Reading an antibody interface with a BON domain protein, swap by swap

The target is a BON domain protein from the bacterial phylum Planctomycetota, and the sequence here may be just one domain of it.

Target sequence: MFGNQVSDKDLQRKVDRTMERTGVNSQAKVKARVVNGTVELSGALQYENQRRPILKVIRSIQGVQRVNDLMACPPKPKRTDA

The site spans several strands, part of a helix and neighbouring loops, including a proline-rich stretch near the C-terminus. The binder is an antibody Fv, made of heavy and light variable domains.

Starting design: VH: QVQLQESGPGLVKPSETLSLTCTVSGFSISFGSWHWVRQAPGKGLEWLGVIFSEGNTVYNTPFTSRLTISVDTSKNQFSLKLSSVTAADTAVYYCARQYESYFDHWGQGTLVTVSS VL: EIVLTQSPDFQSVTPKEKVTITCRASQSVSSRLHWYQQKPDQSPKLLIKHATTLASGIPSRFSGSGSGTDFTLTINSLEAEDAATYYCQQTNYFPFTFGQGTKLEIK

Backbone model:
């Protein structure tokens, strides 16, 4: 992996801007950390169907070599409404 | 090589606070997510909660009022505090690292006994 | 929360025979279902990740299958060292949950 690309700091900046621009970080309590070209996604999704779009957005960022998906969400509710 | 090691008192009195520390070596605690799991004697595994590298936490529902997980990045450690313990909190406590969605490294476990 | 129900709870097995352990989730967990082996007085050890992928260093006699709600751990030719308790774990939803465990003993 040596000498091939965007520094982790620059990639972190790109990821942060992209998450802000696309609304990912406002729609879910998800954070991203960049380590050696890998984007670690952590936190709680609201809904499972958010996962695939979020992964797609992050994977499309130039310089991202790998995504480490640490996210999970609450179980789908079975409401017991009266 | 990533290693996790639990430490803390093995005996805690009822109503007091159980406090444990997991020391991480071979990897920075500033990345990834870090979990506590326990196992009562002769029983199964019970997930307690997670702390993310940014400091956010998620706790298993029964523990939300009693459990605090925290991180000390300067020592490369994360910690568990469980308040108001009873005999039901007697267990082996494990710390674990999450990689992707699974736990790839576990500590050796430490038995905590709650006894008067 | 997602309940994982393992079957059987306990099995006594003759060496070299095939063992099948099942794990059923109360709702779909996709492929975020993992299997751990725990020997007496040891921490859990990852066997199978993401339902079907063998973890590093794990013998090929172990395999996993399934997705969604129905998952299976298979030990194709049981060895004496496989006497342990086996747990499935889902990590698709918080709280993360484990099955109740399946204890295997050698006959």
């Amino acid at each position: 992996m040596f000498g091939n690309q965007v520094s982790d700091k620059d990639l972190q900046r790109k990821v942060d801007r992209t998450m802000e621009r696309t609304g990912v970080n406002s729609q879910a309590k998800v954070k991203a950390r960049v380590v050696n070209g890998t984007v670690e996604l952590s936190g709680a999704l609201q809904y499972e169907n958010q996962r695939r779009p979020i992964l797609k957005v992050i994977r499309s960022i130039q310089g991202v070599q790998r995504v480490n998906d640490l996210m999970a969400c609450p179980p789908k509710p079975k409401r017991t409404d009266a | 090589q990533v290693q996790l090691q639990e430490s803390g008192p093995g005996l805690v009195k009822p109503s007091e606070t159980l406090s444990l520390t997991c020391t991480v070596s071979g990897f920075s605690i500033s990345f990834g997510s870090w979990h506590w799991v326990r196992q009562a004697p002769g029983k199964g595994l019970e997930w307690l909660g997670v702390i993310f590298s940014e400091g956010n936490t998620v706790y298993n529902t029964p523990f939300t009022s009693r459990l605090t997980i925290s991180v000390d990045t300067s020592k490369n450690q994360f910690s568990l505090k469980l308040s108001s313990v009873t005999a039901a909190d007697t267990a082996v406590y494990y710390c674990a690292r999450q990689y992707e969605s699974y736990f790839d490294h576990w500590g050796q476990g430490t038995l905590v006994t709650v006894s008067s | 929360e997602i309940v994982l129900t393992q079957s059987p709870d306990f099995q006594s097995v003759t060496p070299k025979e095939k063992v099948t352990i099942t794990c059923r989730a109360s709702q779909s967990v996709s492929s975020r279902l993992h299997w751990y082996q725990q020997k007496p007085d040891q921490s859990p050890k990852l066997l199978i990740k993401h339902a079907t992928t063998l973890a590093s260093g794990i013998p090929s006699r172990f395999s996993g299958s399934g997705s969604g709600t129905d998952f299976t751990l298979t030990i194709n030719s049981l060895e004496a060292e496989d006497a342990a308790t086996y747990y499935c774990q889902q990590t698709n939803y918080f709280p993360f949950t484990f099955g109740q465990g399946t204890k295997l003993e050698i006959k």

Binder residues carry H: or L: for their chain, and target residues have no prefix. Numbering runs sequentially along each chain rather than following an antibody scheme. Every structure and outcome here is a model's prediction, not a laboratory measurement. Each candidate is compared with the reference, meaning the best design so far.

The first candidate is H:F52→E + H:S53→D, in CDR-H2. The phenylalanine rests against S42 and G43, while the serine only grazes R33. Would the binder bind better or worse after these swaps?

Prediction: Worse, apparently. The model cannot place this binder with confidence, so there are no new contacts to read. Trading an aromatic surface for adjacent negative charges may be costly, but the pair does not reveal which swap matters. The starting design remains the reference.

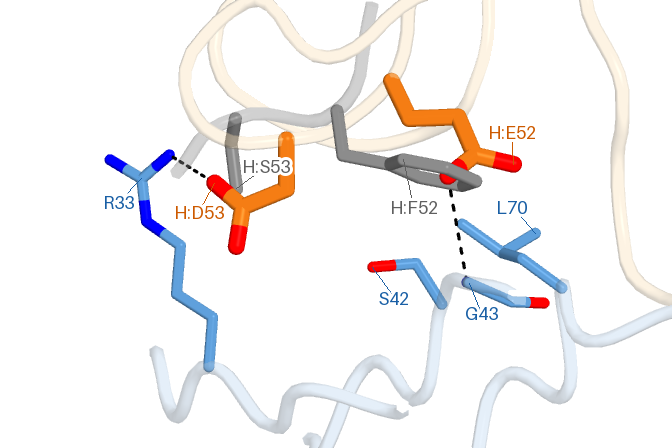
H:F52→E + H:S53→D beside R33, S42, G43 and L70, with old side chains in gray, new ones in orange and target residues in blue. Each close-up shows one of several predicted models, with close polar atoms joined by dashes; the text counts only contacts that most of the models share.

Next comes H:E54→D + H:E100→D, which shortens two acidic side chains. H:E54 in CDR-H2 touches K31 and hydrogen-bonds to S42. H:E100 in CDR-H3 forms a salt bridge with R66 and a backbone hydrogen bond to N68. How would this candidate fare against the target?

Prediction: Likely on par with the reference, which stays. H:D54 gives up the S42 bond for a salt bridge with K31, while H:D100 keeps N68 and loses R66. The changes may offset each other, or each may matter little.

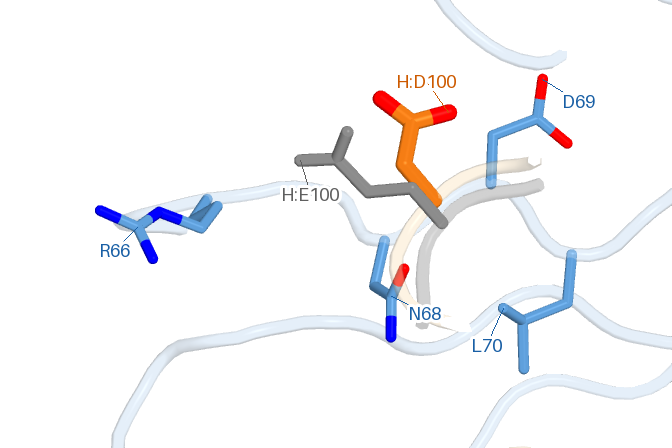
H:E100→D with R66, N68, D69 and L70.

Now take H:E100→D alone, again replacing the glutamate that contacts R66 and N68. Does this candidate retain, exceed or fall short of the reference's binding?

Prediction: It retains it. The backbone bond to N68 survives and the salt bridge disappears, suggesting that the R66 pairing contributes little. The swap is not carried forward.

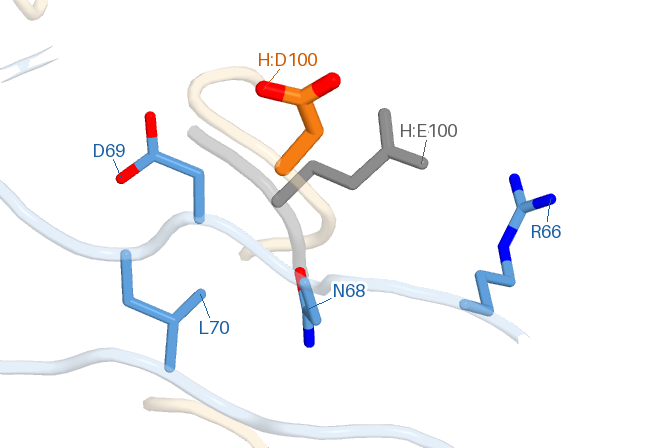
H:E100→D on its own, near R66, N68, D69 and L70.

In CDR-H1, H:S33 makes only glancing contact with L70. What does H:S33→F do to binding?

Prediction: It weakens binding sharply, and no dependable pose emerges. A plausible reading is that the space around this small serine cannot hold a phenyl ring.

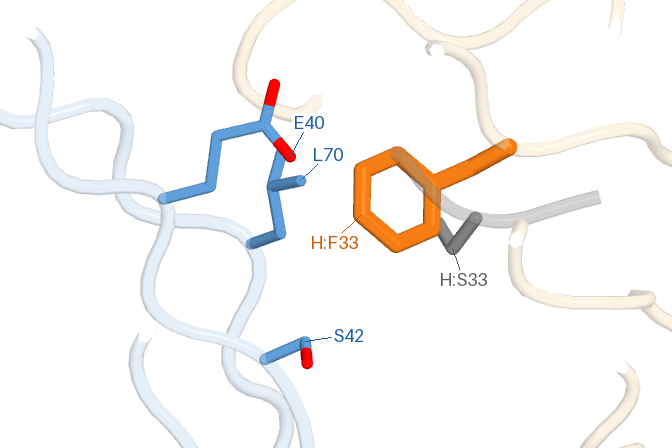
H:S33→F with E40, S42 and L70.

In the same loop, H:F31 lies against V35. For H:F31→I, in which direction does binding move, if at all?

Prediction: Upward, as binding improves. Isoleucine keeps the V35 contact and also touches E40. A compact, branched hydrophobe may fit this strand surface more comfortably than a flat ring. This candidate becomes the reference.

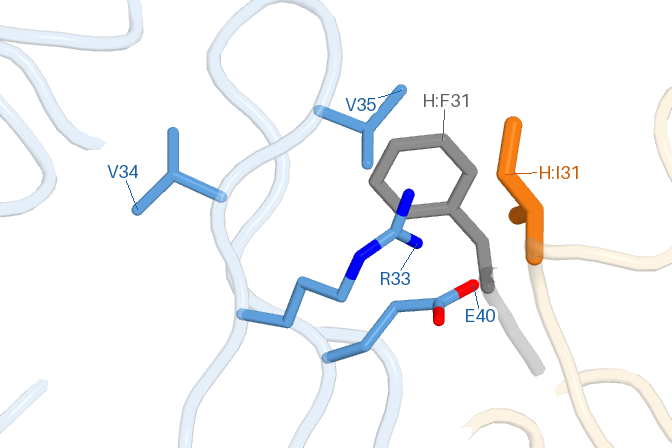
H:F31→I alongside R33, V34, V35 and E40.

Over in CDR-L3, L:F94 sits against A72, P74 and P75, and its backbone hydrogen-bonds to the backbone of C73. Would binding be better or worse after L:F94→N?

Prediction: Much worse, it seems. The model finds no convincing arrangement for the complex. Small, polar asparagine probably cannot replace the ring's cover of this nonpolar loop.

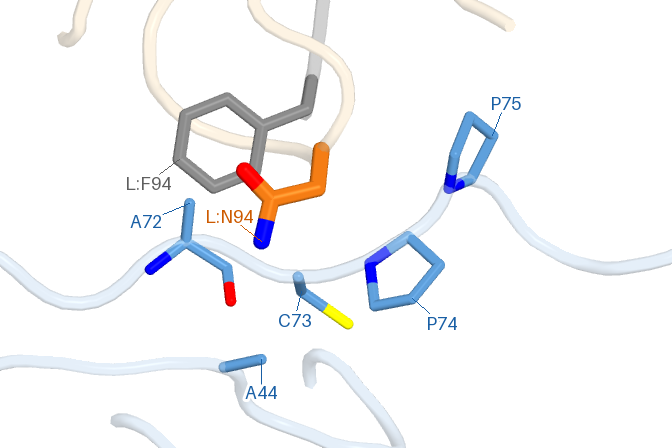
L:F94→N with A44, A72, C73, P74 and P75.

H:F52→W enlarges the aromatic residue that touches S42 in the current reference. Were the binder to carry it, how would it fare?

Prediction: Likely far worse than the reference. Its placement on the target becomes uncertain. Tryptophan preserves aromatic character, so its extra bulk or different shape is the likelier problem.

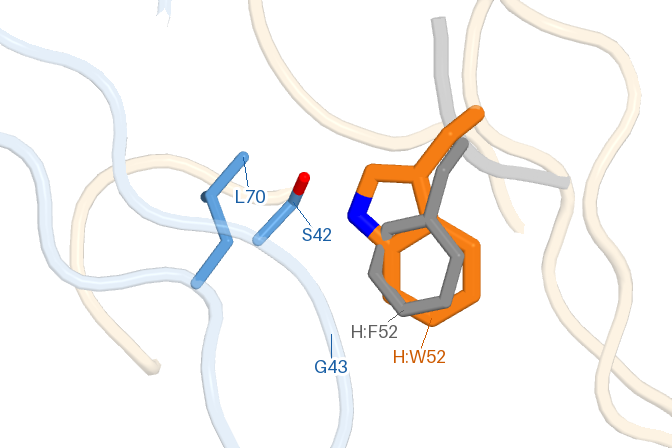
H:F52→W laid onto the earlier design's pose, with S42, G43 and L70.

H:V58, further along CDR-H2, has no consistent contact with the target. Does H:V58→Y retain, exceed or fall short of the reference's binding?

Prediction: It exceeds it. Tyrosine reaches G43 and A44, apparently spanning a gap that valine is too short to cross. Such small target residues can leave room for a ring to lie close to their backbone. H:Y58 joins H:I31 in the reference.

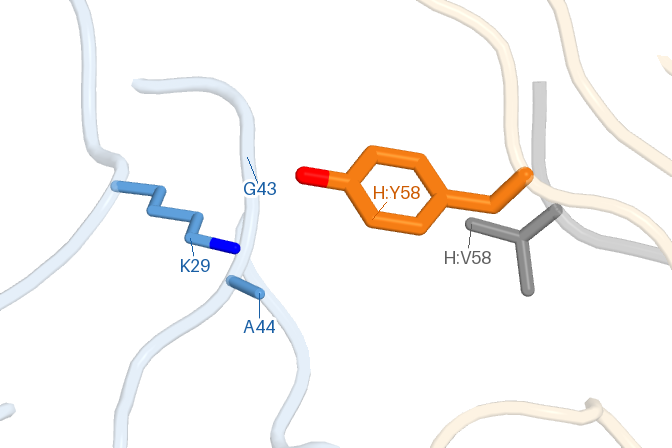
H:V58→Y near K29, G43 and A44.

L:F94 now leans on A72 and still pairs with the C73 backbone. What does L:F94→I do to binding?

Prediction: It weakens binding greatly, leaving no trustworthy pose. With both asparagine and isoleucine faring badly, hydrophobicity alone seems insufficient. The position probably depends on the reach or flat face of phenylalanine.

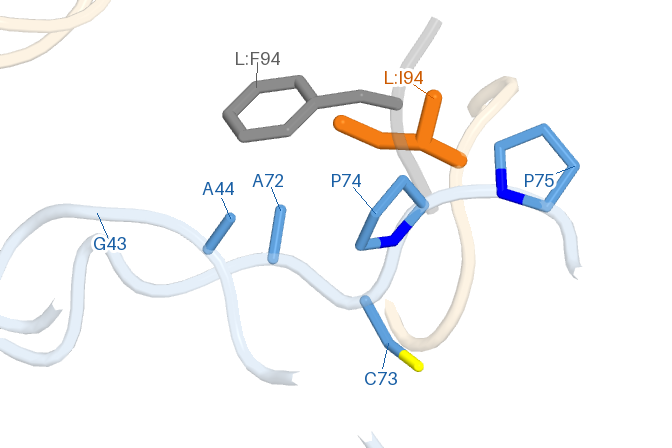
L:F94→I with G43, A44, A72, C73, P74 and P75.

Its neighbour L:Y93 lies along C73, P74 and P75. Which way, if any, does binding shift with L:Y93→V?

Prediction: Downward, and by a lot. Valine touches the same residues, so the contacts alone do not explain the drop. Aromatic rings often stack well on prolines, and valine may be a poor substitute for that broad surface.

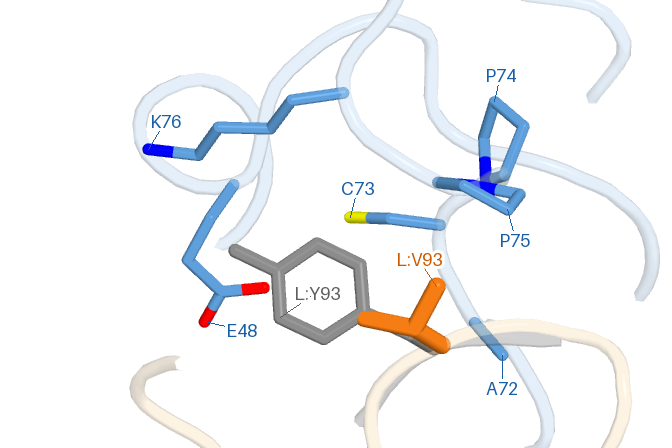
L:Y93→V with E48, A72, C73, P74, P75 and K76.

Back in CDR-H2, H:S53 hydrogen-bonds to R33 in the current reference. Would the binder bind better or worse after H:S53→D alone?

Prediction: Worse, apparently, even though aspartate forms a salt bridge with R33. Nearby, H:F52 loses L70, H:E54 loses its bond to S42 and H:Y58 loses G43. In return, H:Q98 bonds to the L70 backbone and L:F94 touches A44. The new charge may shift CDR-H2 at a cost greater than these gains.

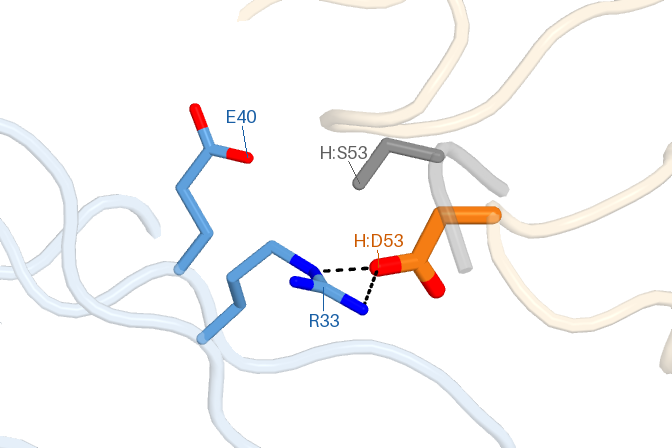
H:S53→D beside R33 and E40.

H:Y99→K + L:Q27→T changes both chains. The tyrosine in CDR-H3 rests on N68, and the glutamine in CDR-L1 just brushes K76. How would a binder with both swaps fare?

Prediction: Likely far worse than the reference. Neither new residue holds a stable contact with the target, although H:S53 gains a hydrogen bond to E40. Losing the tyrosine's packing is a plausible cause, but neither swap is tested alone.

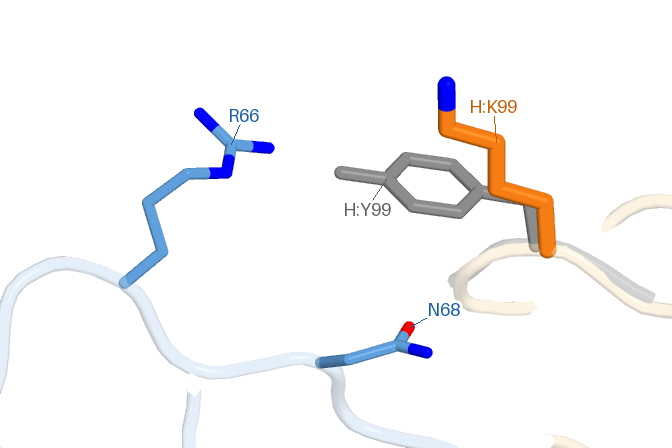
H:Y99→K with R66 and N68.

H:E100→F + L:R32→Q removes a charge from each chain. At this point H:E100 holds only its backbone bond to N68. L:R32, in CDR-L1, forms salt bridges with E48 and D69 while pressing against the similarly charged R51. Does the candidate retain, exceed or fall short of the reference's binding?

Prediction: It falls short. H:F100 keeps the backbone bond and lies against R66, V67 and N68, and H:S101 gains bonds to the D69 backbone. L:Q32 still touches R51 but has neither salt bridge, while H:E54 loses S42 and H:Y58 loses G43. The lost charge pairs may outweigh the added packing, though the swaps' effects cannot be separated.

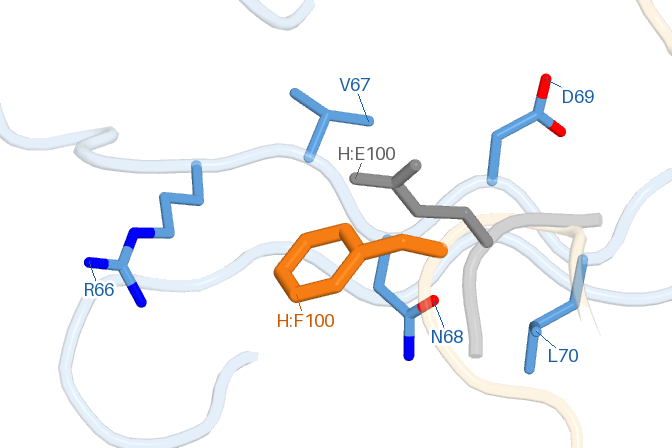
H:E100→F with R66, V67, N68, D69 and L70.

H:E100→D + H:S101→G alters adjacent CDR-H3 residues. The glutamate bonds to N68 through its backbone, and the serine scarcely reaches D69. What is the direction of any change in binding?

Prediction: Upward, and both swaps enter the reference. H:D100 keeps the N68 bond and adds one to the backbone of D69, despite approaching that residue's negative charge. H:G101 only skims D69. Elsewhere, L:R32 gains a bond to the D69 backbone and H:Y58 loses G43. Since H:E100→D alone is neutral in an earlier background, glycine's flexibility may help the loop settle, but no candidate isolates its effect.

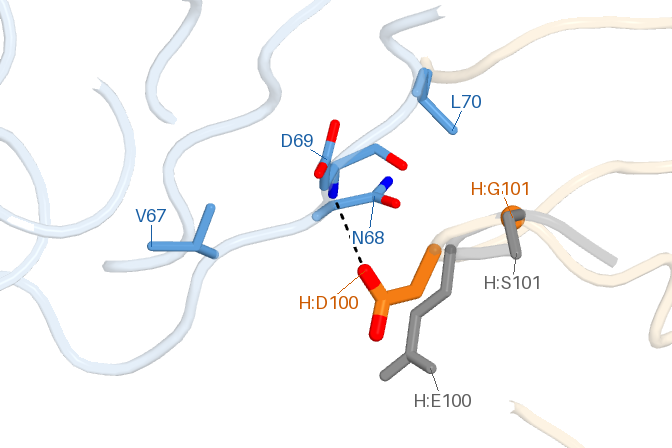
H:E100→D + H:S101→G with V67, N68, D69 and L70.

H:G32 in CDR-H1 hydrogen-bonds to E40 through its backbone. What does H:G32→L do to binding?

Prediction: Nothing notable, as binding holds steady. Leucine preserves the E40 bond and adds packing against N68 and L70, while L:N92 gains a backbone bond to R51. The cost of accommodating a side chain may cancel those gains. The reference keeps its glycine.

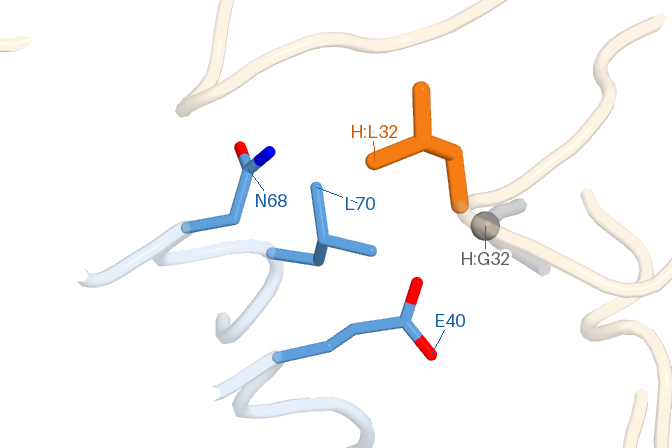
H:G32→L with E40, N68 and L70.

The best design overall carries H:F31→I + H:V58→Y + H:E100→D + H:S101→G. It is predicted to bind far better than the starting design, and its interface is modelled with confidence.

Final design: VH: QVQLQESGPGLVKPSETLSLTCTVSGFSISIGSWHWVRQAPGKGLEWLGVIFSEGNTYYNTPFTSRLTISVDTSKNQFSLKLSSVTAADTAVYYCARQYDGYFDHWGQGTLVTVSS VL: EIVLTQSPDFQSVTPKEKVTITCRASQSVSSRLHWYQQKPDQSPKLLIKHATTLASGIPSRFSGSGSGTDFTLTINSLEAEDAATYYCQQTNYFPFTFGQGTKLEIK

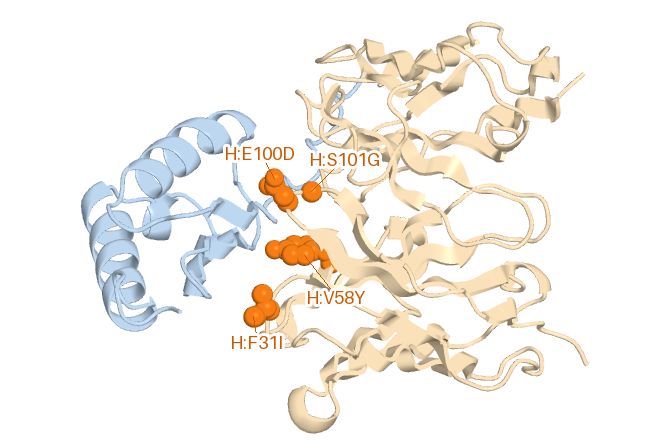
The whole final complex, with the target in pale blue, the binder in pale orange and side chains that differ from the start as orange spheres.

So what does this target want from a binder? Along its A72 to P75 loop, the predictions favor aromatic side chains at L:Y93 and L:F94, alongside backbone bonds from L:N92 and L:F94 to C73. Across the strands and the adjoining loop, they favor a branched hydrophobe at H:I31, a small residue at H:S33, a phenylalanine-sized ring at H:F52 and the reach of H:Y58 toward A44. Around N68 and D69, they favor H:D100 together with H:G101. They also support keeping aromatic H:Y99 and positively charged L:R32, though that evidence comes only from paired swaps.

The predictions argue against extra bulk at H:S33 or H:F52, smaller nonaromatic replacements for L:Y93 or L:F94, and aspartate at H:S53. Throughout, they appear to favor side chains whose size and shape match the local surface, and an added salt bridge or packing contact does not by itself improve modelled binding.